# A nanobody interface with xylulose kinase

Charged side chains are costly to take out of water, and a binder that covers them must offer suitable partners in return. This is the problem posed by the site studied here on a xylulose kinase from Spirochaetota, where acidic and basic residues lie among small nonpolar patches on helices and loops. All structures and binding effects below are computed predictions, not experimental measurements.

Target sequence: MNCTVASEQIRMLFGMSIEDMNYSAAMAPIGAEGIVVLPFFNGERIPNLPQGKAGILGGTATNFSKENIARAAMEAAIFGMRIGLESFKRLGFPACEIRLTGGGAKSALWREIAANVTGLPVHVPKEEEAAALGAALQALWCYECIQRSRPVEIETIVDKHVNFDEGSNVEPEKLKVMKYEAAYAEYEKYLGALTPLYR

Starting nanobody: QVQLQESGGGLVQAGGSLRLSCAASRSISDFNEMNWYRQPPGMQRELVATISRNDSTDYADSVKGRFTISRDRARNTVYLQMNSLKPEDTGVYYCNAEGYDYGAEYKDNYWGQGTQVTVSS

Structure prediction before any mutation:
């Protein structure tokens, strides 16, 4: 995913361990003091920018730090997710929660960025069961559709059978959400300004 | 391990002012954020003001322009100056400190015991 690629490119540029990257990003404030990372190291599918390139934008003599750049790289991943969520909302499918899996789900920082950028609660399924459970839930869904002779929504099956690590749940906080509204607007501004250059 | 002690609460007439203080048992520079929350009677605790490591501040809309969060790093103390108080500002005010561990896998939260603020009409 582009969010993983962008974070890894920044981490490698600064010669940081994963822990150093996460800690550096955690030390920066919400919105990275105006630094914006466009994470398109390998182009992008949403928005559709196959020739997109990465960028580090908004730098000044006072804000151009490793911490702000690391933070902005992580925030960019979630800003990209929010663009997708806004598209689904316009199509009549608003999300009510975020479900994180994988290594990012273990990071308190990633969970908080996800919750506060999107304004949605974040829940983490138990990691050791995610892949096996996914296959089992698909099989159960097929079975339920056949047995009932009608479609069964996959969400109903998922809600019944997925266990969550409630200790990892994060609720959005109103003030932090408001700060991210400003940061997201800045991200969109730079994205819009640079999109013509990616043709 | 980290103790936060609030002071400065009390009874005040509408339009009055109070200054809350939160003394920390270790350096406040160690935390990512220092926060003031309040819990009005019968309601959920809500975030009122935040001061970040870089001295950036933010306020709930209901208190913006009336409340000011600040800190004194030498005294390990965070303040909330509350002006033009209204009866709806009544509640228990809590100091909160947040900091990530190395690697940011966990986030520590520390809470004070709270101080009562009552604004009479």
């Amino acid at each position: 995913m582009n969010c993983t690629v962008a974070s890894e490119q920044i981490r490698m540029l600064f010669g940081m361990s994963i822990e150093d990257m996460n800690y550096s990003a955690a030390m920066a404030p919400i919105g990275a003091e105006g630094i914006v990372v466009l994470p398109f190291f390998n182009g992008e599918r949403i928005p559709n920018l196959p020739q997109g390139k990465a960028g580090i934008l908004g730098g000044t003599a006072t804000n151009f730090s490793k911490e702000n750049i690391a933070r902005a790289a992580m925030e960019a991943a979630i800003f990209g997710m929010r663009i997708g969520l806004e598209s689904f909302k316009r199509l009549g499918f608003p999300a009510c929660e975020i479900r994180l899996t994988g290594g990012g789900a273990k990071s308190a920082l990633w969970r908080e960025i996800a919750a506060n950028v999107t304004g949605l609660p974040v829940h983490v399924p138990k990691e050791e069961e995610a892949a096996a459970l996914g296959a089992a839930l698909q099989a159960l869904w097929c079975y339920e559709c056949i047995q009932r002779s009608r479609p069964v929504e996959i969400e109903t099956i998922v809600d019944k059978h997925v266990n969550f690590d409630e200790g990892s749940n994060v609720e959005p906080e109103k003030l932090k959400v408001m700060k991210y509204e400003a940061a997201y607007a800045e991200y969109e501004k730079y994205l819009g300004a640079l999109t013509p250059l990616y043709r | 391990q980290v103790q936060l002690q609030e002071s400065g609460g009390g009874l005040v007439q509408a339009g009055g002012s109070l200054r809350l203080s939160c003394a920390a048992s270790r350096s406040i520079s160690d935390f990512n954020e220092m926060n003031w929350y309040r819990q009005p009677p019968g309601m959920q605790r809500e975030l009122v003001a935040t001061i970040s490591r870089n001295d950036s501040t933010d306020y709930a809309d209901s208190v913006k322009g009336r409340f000011t969060i600040s800190r004194d790093r030498a005294r390990n103390t965070v303040y909330l100056q509350m002006n033009s108080l209204k009866p709806e500002d009544t509640g228990v005010y809590y100091c909160n400190a947040e900091g990530y561990d190395y690697g940011a896998e966990y986030k520590d939260n520390y809470w004070g015991q709270g101080t009562q603020v009552t604004v009479s009409s």

Numbering runs sequentially along each chain, without an antibody scheme. Mutated positions always belong to the binder, whose three binding loops are CDR1, CDR2 and CDR3. Each candidate is made from the running best and compared with it.

## CDR3, CDR1 and the target helices

Arginine in place of Asn109, in CDR3, scores above the starting design. The asparagine has no steady partner, whereas arginine forms a salt bridge with target Glu112. Its long, positive side chain suits an exposed carboxylate, which probably explains the gain. This candidate becomes the running best.

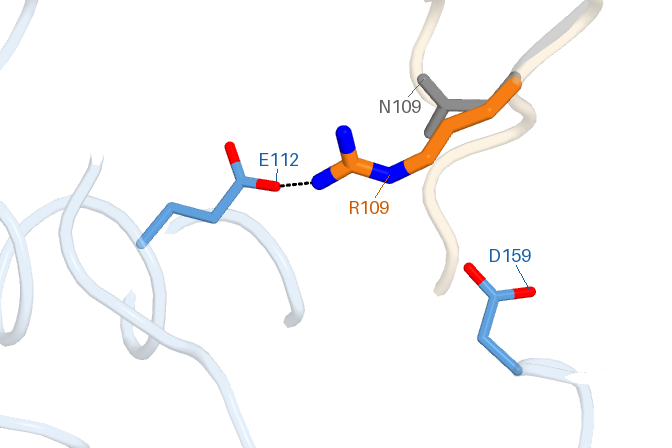
Arginine in place of Asn109 near target Glu112 and Asp159, with the old side chain gray, the new one orange and target residues blue. The close-ups each come from a single predicted structure, whose polar contacts are dashed; the description keeps to bonds found in a majority of the models.

With valine in place of Asn32 in CDR1 and serine in place of Glu105 in CDR3, the candidate scores about level with the running best. Position 32 trades a hydrogen bond to the backbone of target Ala26 for nonpolar contact with target Met27. Position 105 keeps its bond to target Ala108, which runs between backbones and needs no particular side chain. Neither mutation is retained.

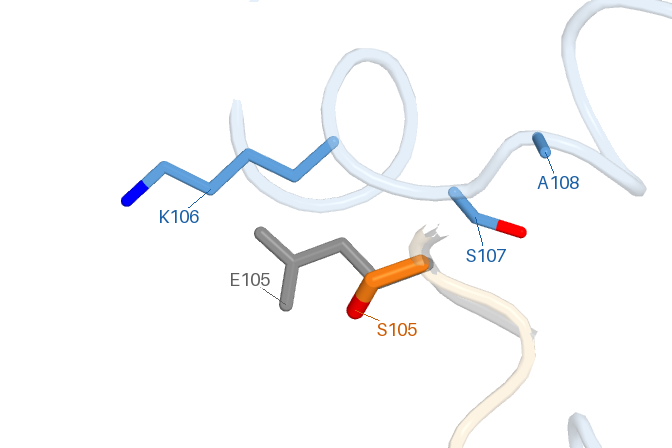
Serine in place of Glu105, with target Lys106, Ser107 and Ala108.

Glutamine in place of Tyr100, in CDR3, is expected to give a much weaker binder. The tyrosine lies against target Ala26, Ala108, Leu109 and Glu112, and hydrogen-bonds to that glutamate. The mutant cannot be placed reliably on the target, suggesting that a flexible amide is a poor substitute for a broad ring on this largely nonpolar patch.

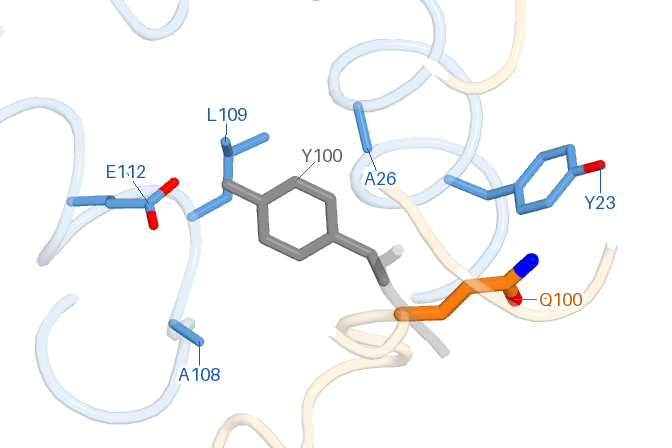
Glutamine in place of Tyr100, with target Tyr23, Ala26, Ala108, Leu109 and Glu112.

A candidate with aspartate in place of Gly103, also in CDR3, scores below the running best. The glycine backbone hydrogen-bonds to target Asn22, while aspartate only grazes target Glu19. Nearby, binder Ala104 loses its backbone bond to target Ser107, although binder Glu105 gains one to target Arg111. The loop may accommodate a side chain here poorly, particularly an acid beside an acidic helix.

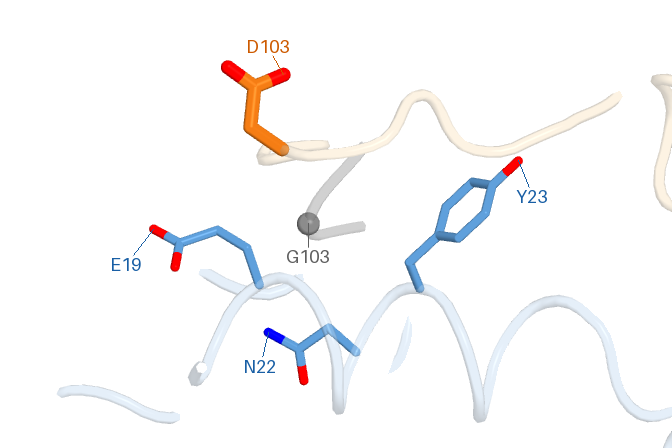
Aspartate in place of Gly103, with target Glu19, Asn22 and Tyr23.

Leucine in place of the adjacent Tyr102 is likewise expected to weaken binding. It preserves contact with target Glu19 and Tyr23 but cannot reproduce the hydrogen bond to target Asp20. Nonpolar bulk alone therefore seems insufficient.

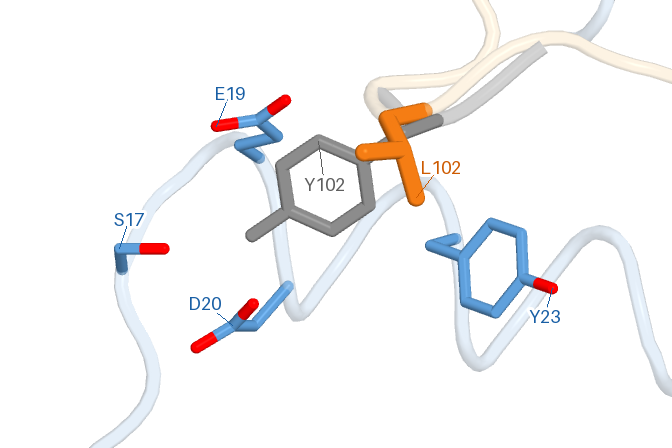
Leucine in place of Tyr102, with target Ser17, Glu19, Asp20 and Tyr23.

Combining valine in place of Gly103 with histidine in place of Ala104 puts the candidate far below the running best. These small CDR3 residues originally lie against target Asn22 and make backbone hydrogen bonds to it and to target Ser107, Ala108 and Leu109. No dependable bound arrangement emerges for the mutant. Larger side chains may prevent this close approach, though their separate effects are unknown.

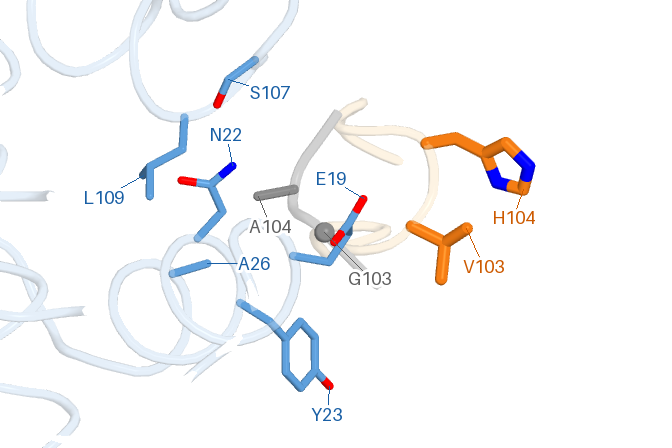
Valine in place of Gly103 and histidine in place of Ala104, overlaid on the earlier pose beside target Glu19, Asn22, Tyr23, Ala26, Ser107 and Leu109.

## CDR2 and the neighbouring loops

Valine in place of Ser56 in CDR2, together with proline in place of Asp101 in CDR3, is expected to make a stronger binder. Serine has no lasting contact, but valine rests against the nonpolar ring of target Pro29, which binder Asn54 now leaves. Proline, like the aspartate, only brushes target Tyr23, but may stiffen the loop.

CDR3 also resettles: binder Tyr102 gains packing with target Asp20, and binder Glu105 meets target Lys106 and makes a backbone bond to target Arg111. Binder Gly103 and Ala104 release target Asn22, so those contacts appear dispensable. Credit cannot be divided between the mutations, and both enter the running best.

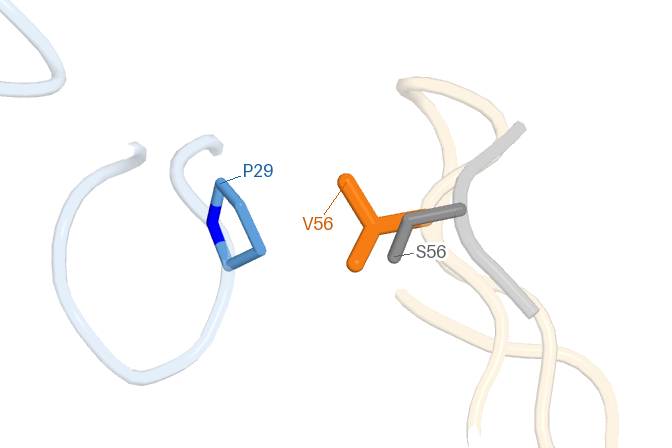
Valine in place of Ser56, with target Pro29.

Tryptophan in place of Tyr106, in CDR3, scores below the new running best. Both rings cover target Gly167 and Ser168, and tryptophan also reaches target Arg111, but the tyrosine's hydrogen bond to target Asp165 disappears. Binder Glu105 no longer sits near the like charge of that aspartate. Apparently neither this relief nor the larger ring compensates for the lost bond.

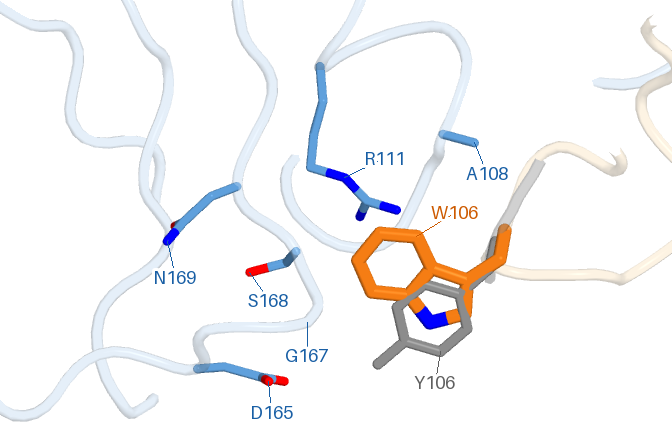
Tryptophan in place of Tyr106, with target Ala108, Arg111, Asp165, Gly167, Ser168 and Asn169.

The candidate carrying tyrosine in place of Asn32 in CDR1 and valine in place of Tyr59 in CDR2 is expected to be a weaker binder. The new tyrosine forfeits the bond to the backbone of target Ala26 and finds no stable replacement. Position 59 remains only marginally in touch with target Leu175. The visible loss is at position 32, although a cost from the valine cannot be excluded.

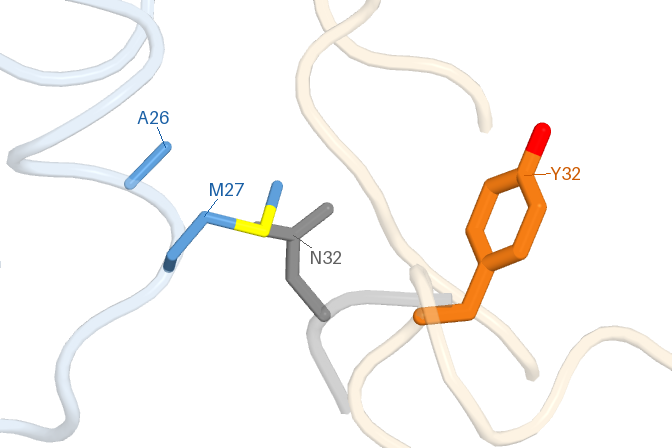
Tyrosine in place of Asn32, with target Ala26 and Met27.

Arginine in place of Tyr59 in CDR2, paired with lysine in place of Gly99 in CDR3, scores above the running best. Arginine skims target Leu175 just as tyrosine does, and position 99 has no persistent contact before or after. Binder Val56 gains contact with target Glu33, but the contacts at the mutated positions do not explain the improvement. Both mutations are carried forward.

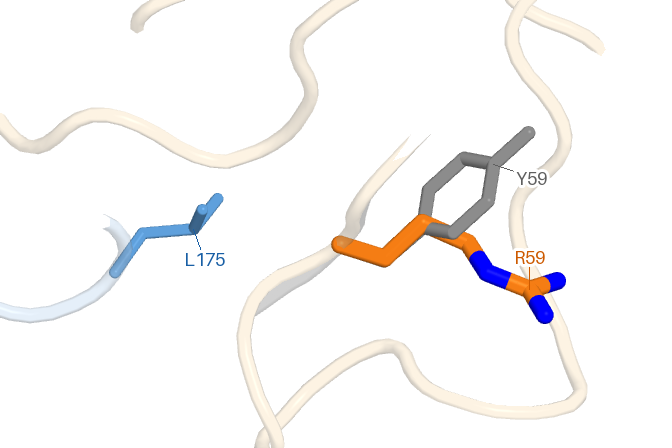
Arginine in place of Tyr59, with target Leu175.

## Around target Ala26 and Asp165

With phenylalanine in place of Arg53 in CDR2 and arginine in place of Tyr100 in CDR3, a much weaker binder is expected. Position 53 stays against target Met27. Arg100 retains target Ala26 and Leu109 and forms a salt bridge with target Glu112, but leaves target Ala108. Elsewhere, binder Tyr37 gains a hydrogen bond to target Glu173, while binder Tyr106 loses target Asp165 and Gly167. As with glutamine, removing the ring at position 100 is a plausible cause, though the phenylalanine may contribute.

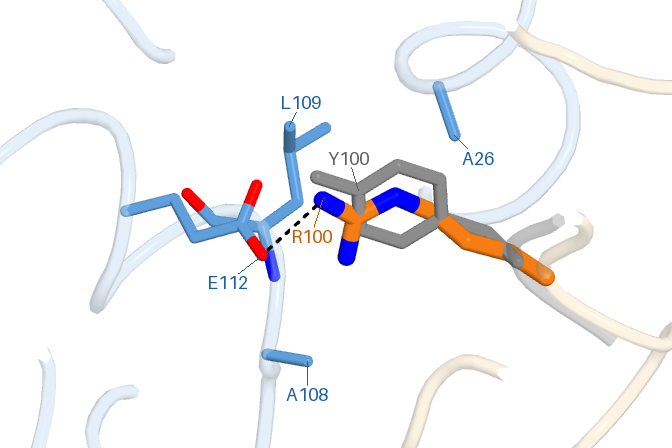
Arginine in place of Tyr100, with target Ala26, Ala108, Leu109 and Glu112.

Phenylalanine in place of Asn32 in CDR1, with serine in place of Glu105 in CDR3, scores far below the running best. Its position on the target is too uncertain to assign contacts. In the running best, Asn32 bonds to target Ala26, and Glu105 touches target Lys106 and bonds through its backbone to target Arg111. The earlier tolerance of serine casts suspicion on the bulky phenylalanine, but Glu105 has since changed partners and may now matter more.

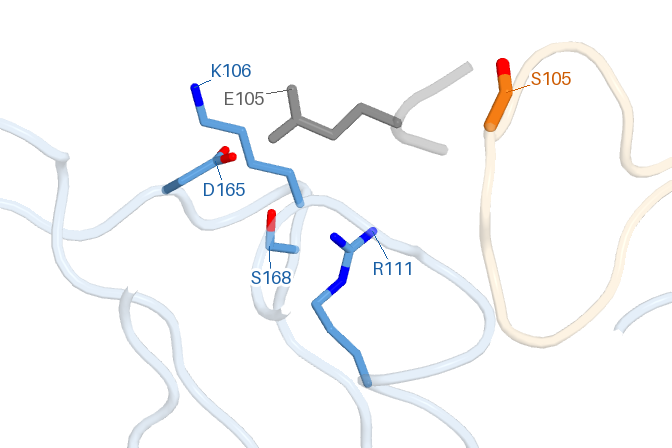
Serine in place of Glu105, overlaid on the earlier pose beside target Lys106, Arg111, Asp165 and Ser168.

Glycine in place of Tyr106, in CDR3, is expected to bind more weakly. The hydrogen bond to target Asp165 and the cover over target Gly167 and Ser168 give way to a faint contact with target Ala108. Since tryptophan also falls short, this position seems to favor tyrosine's particular combination of ring and hydroxyl.

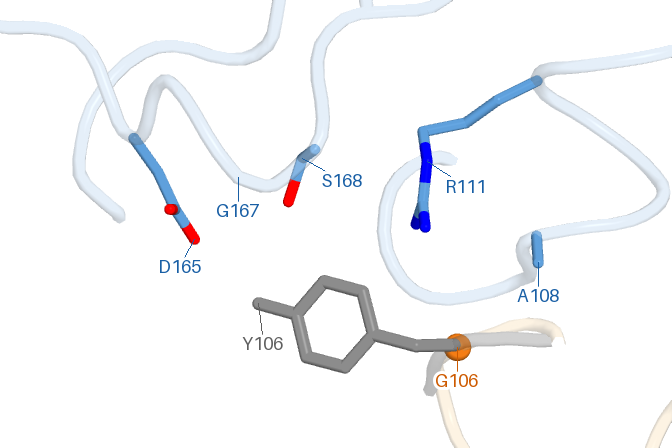
Glycine in place of Tyr106, with target Ala108, Arg111, Asp165, Gly167 and Ser168.

## Around target Glu33 and Asp20

A candidate with tryptophan in place of Asn32 in CDR1 and histidine in place of Asn54 in CDR2 falls far below the running best. The asparagines hydrogen-bond to the backbone of target Ala26 and to target Glu33, respectively. With rings at both positions, no credible complex is predicted. Crowding or lost bonds could be responsible, at either position.

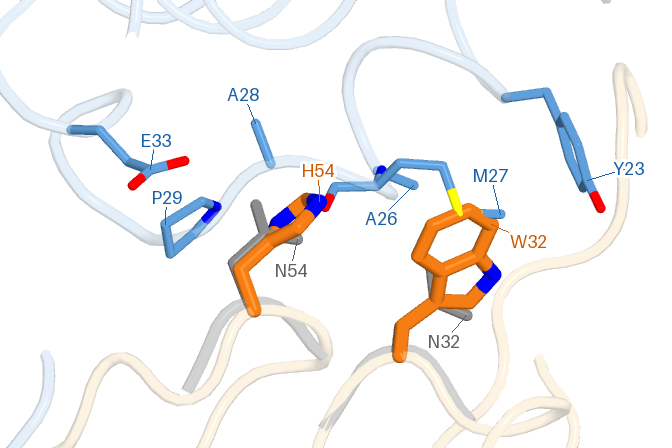
Tryptophan in place of Asn32 and histidine in place of Asn54, overlaid on the earlier pose beside target Tyr23, Ala26, Met27, Ala28, Pro29 and Glu33.

Aspartate in place of Asn54 in CDR2 and phenylalanine in place of Tyr102 in CDR3 together score below the running best. Aspartate replaces the hydrogen bond to target Glu33 with a like-charge encounter, and binder Val56 loses contact with that residue. Phenylalanine still lies along target Glu19, Asp20 and Tyr23, but lacks the hydroxyl for bonds to target Ser17 and Asp20. Each mutation preserves shape while removing a hydrogen-bond donor, so both may contribute.

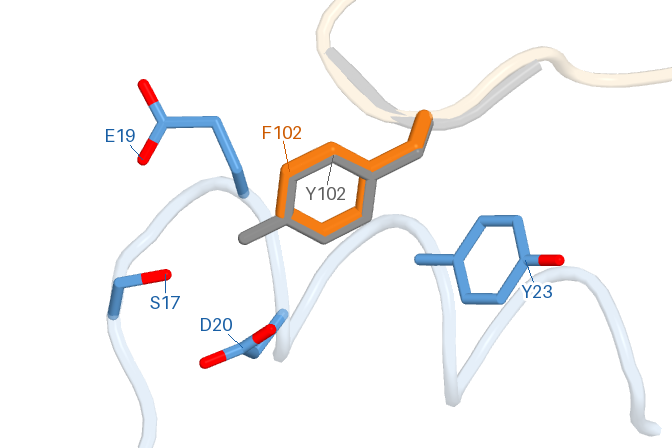
Phenylalanine in place of Tyr102, with target Ser17, Glu19, Asp20 and Tyr23.

For methionine in place of Asn32 in CDR1 with glutamine in place of Asn54 in CDR2, the expectation is a far weaker binder. The model cannot settle on a binding geometry, so neither the bond to target Ala26 nor that to target Glu33 can be confirmed. Both replacements are flexible but longer than asparagine, hinting that space is limited around at least one position.

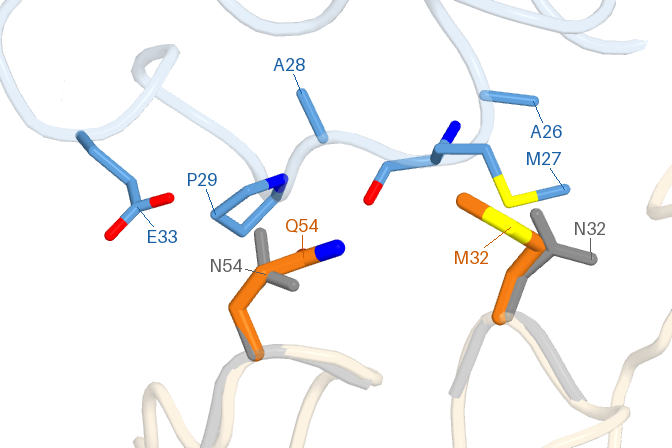
Methionine in place of Asn32 and glutamine in place of Asn54, overlaid on the earlier pose beside target Ala26, Met27, Ala28, Pro29 and Glu33.

Aspartate in place of both Tyr102 and Glu105, in CDR3, scores far below the running best. Asp102 keeps contact with target Tyr23, but loses the tyrosine's hydrogen bonds and brings negative charge close to target Asp20. The shorter Asp105 retains the backbone bond to target Arg111 but no longer reaches target Lys106, and binder Tyr106 loses target Asp165 and Gly167. Repulsion and weakened packing probably combine, in unknown proportions.

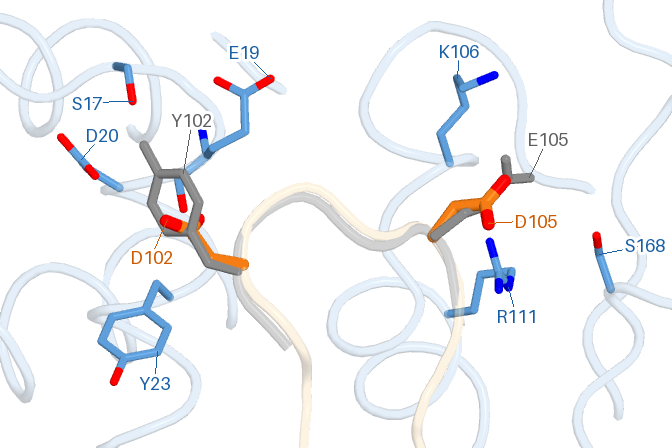
Aspartate in place of Tyr102 and Glu105, with target Ser17, Glu19, Asp20, Tyr23, Lys106, Arg111 and Ser168.

## The interface as a whole

The best design carries Val56, Arg59, Lys99, Pro101 and Arg109. It is expected to be a much stronger binder than the starting nanobody, and its interface is predicted with confidence.

Final nanobody: QVQLQESGGGLVQAGGSLRLSCAASRSISDFNEMNWYRQPPGMQRELVATISRNDVTDRADSVKGRFTISRDRARNTVYLQMNSLKPEDTGVYYCNAEKYPYGAEYKDRYWGQGTQVTVSS

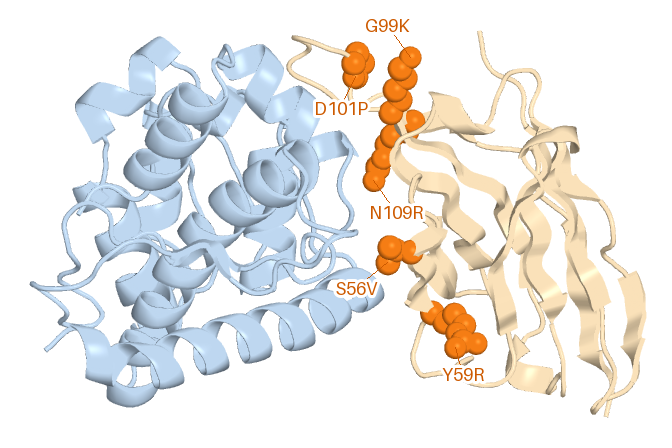
The whole final complex, with the target pale blue, the binder pale orange and side chains that differ from the start as orange spheres.

The predictions favor an interface carried by the binder's CDR3 tyrosines. Tyr100 supplies a ring over target Ala26, Ala108 and Leu109. Tyr102 and Tyr106 combine packing with hydrogen bonds to target Asp20 and Asp165, respectively. Compact side chains are favored at binder positions 32 and 54, where asparagines bond to target Ala26 and Glu33, and small residues at 103 and 104.

Around this core, the predictions favor positive charge near target Glu112. Arg109 improves the design alone, although its salt bridge is not evident in the final model, where binder Lys107 pairs with that glutamate. Binder Glu33 and Asp58 form salt bridges with target Lys176 and Lys179, but remain untested. A small nonpolar residue against target Pro29 also appears useful, though Val56 with Pro101, like Arg59 with Lys99, is supported only as a pair.

The changes to avoid, by these predictions, are replacing the interface tyrosines of CDR3, adding bulk at binder positions 32, 54, 103 and 104, and placing acids beside target Glu19, Asp20 or Glu33.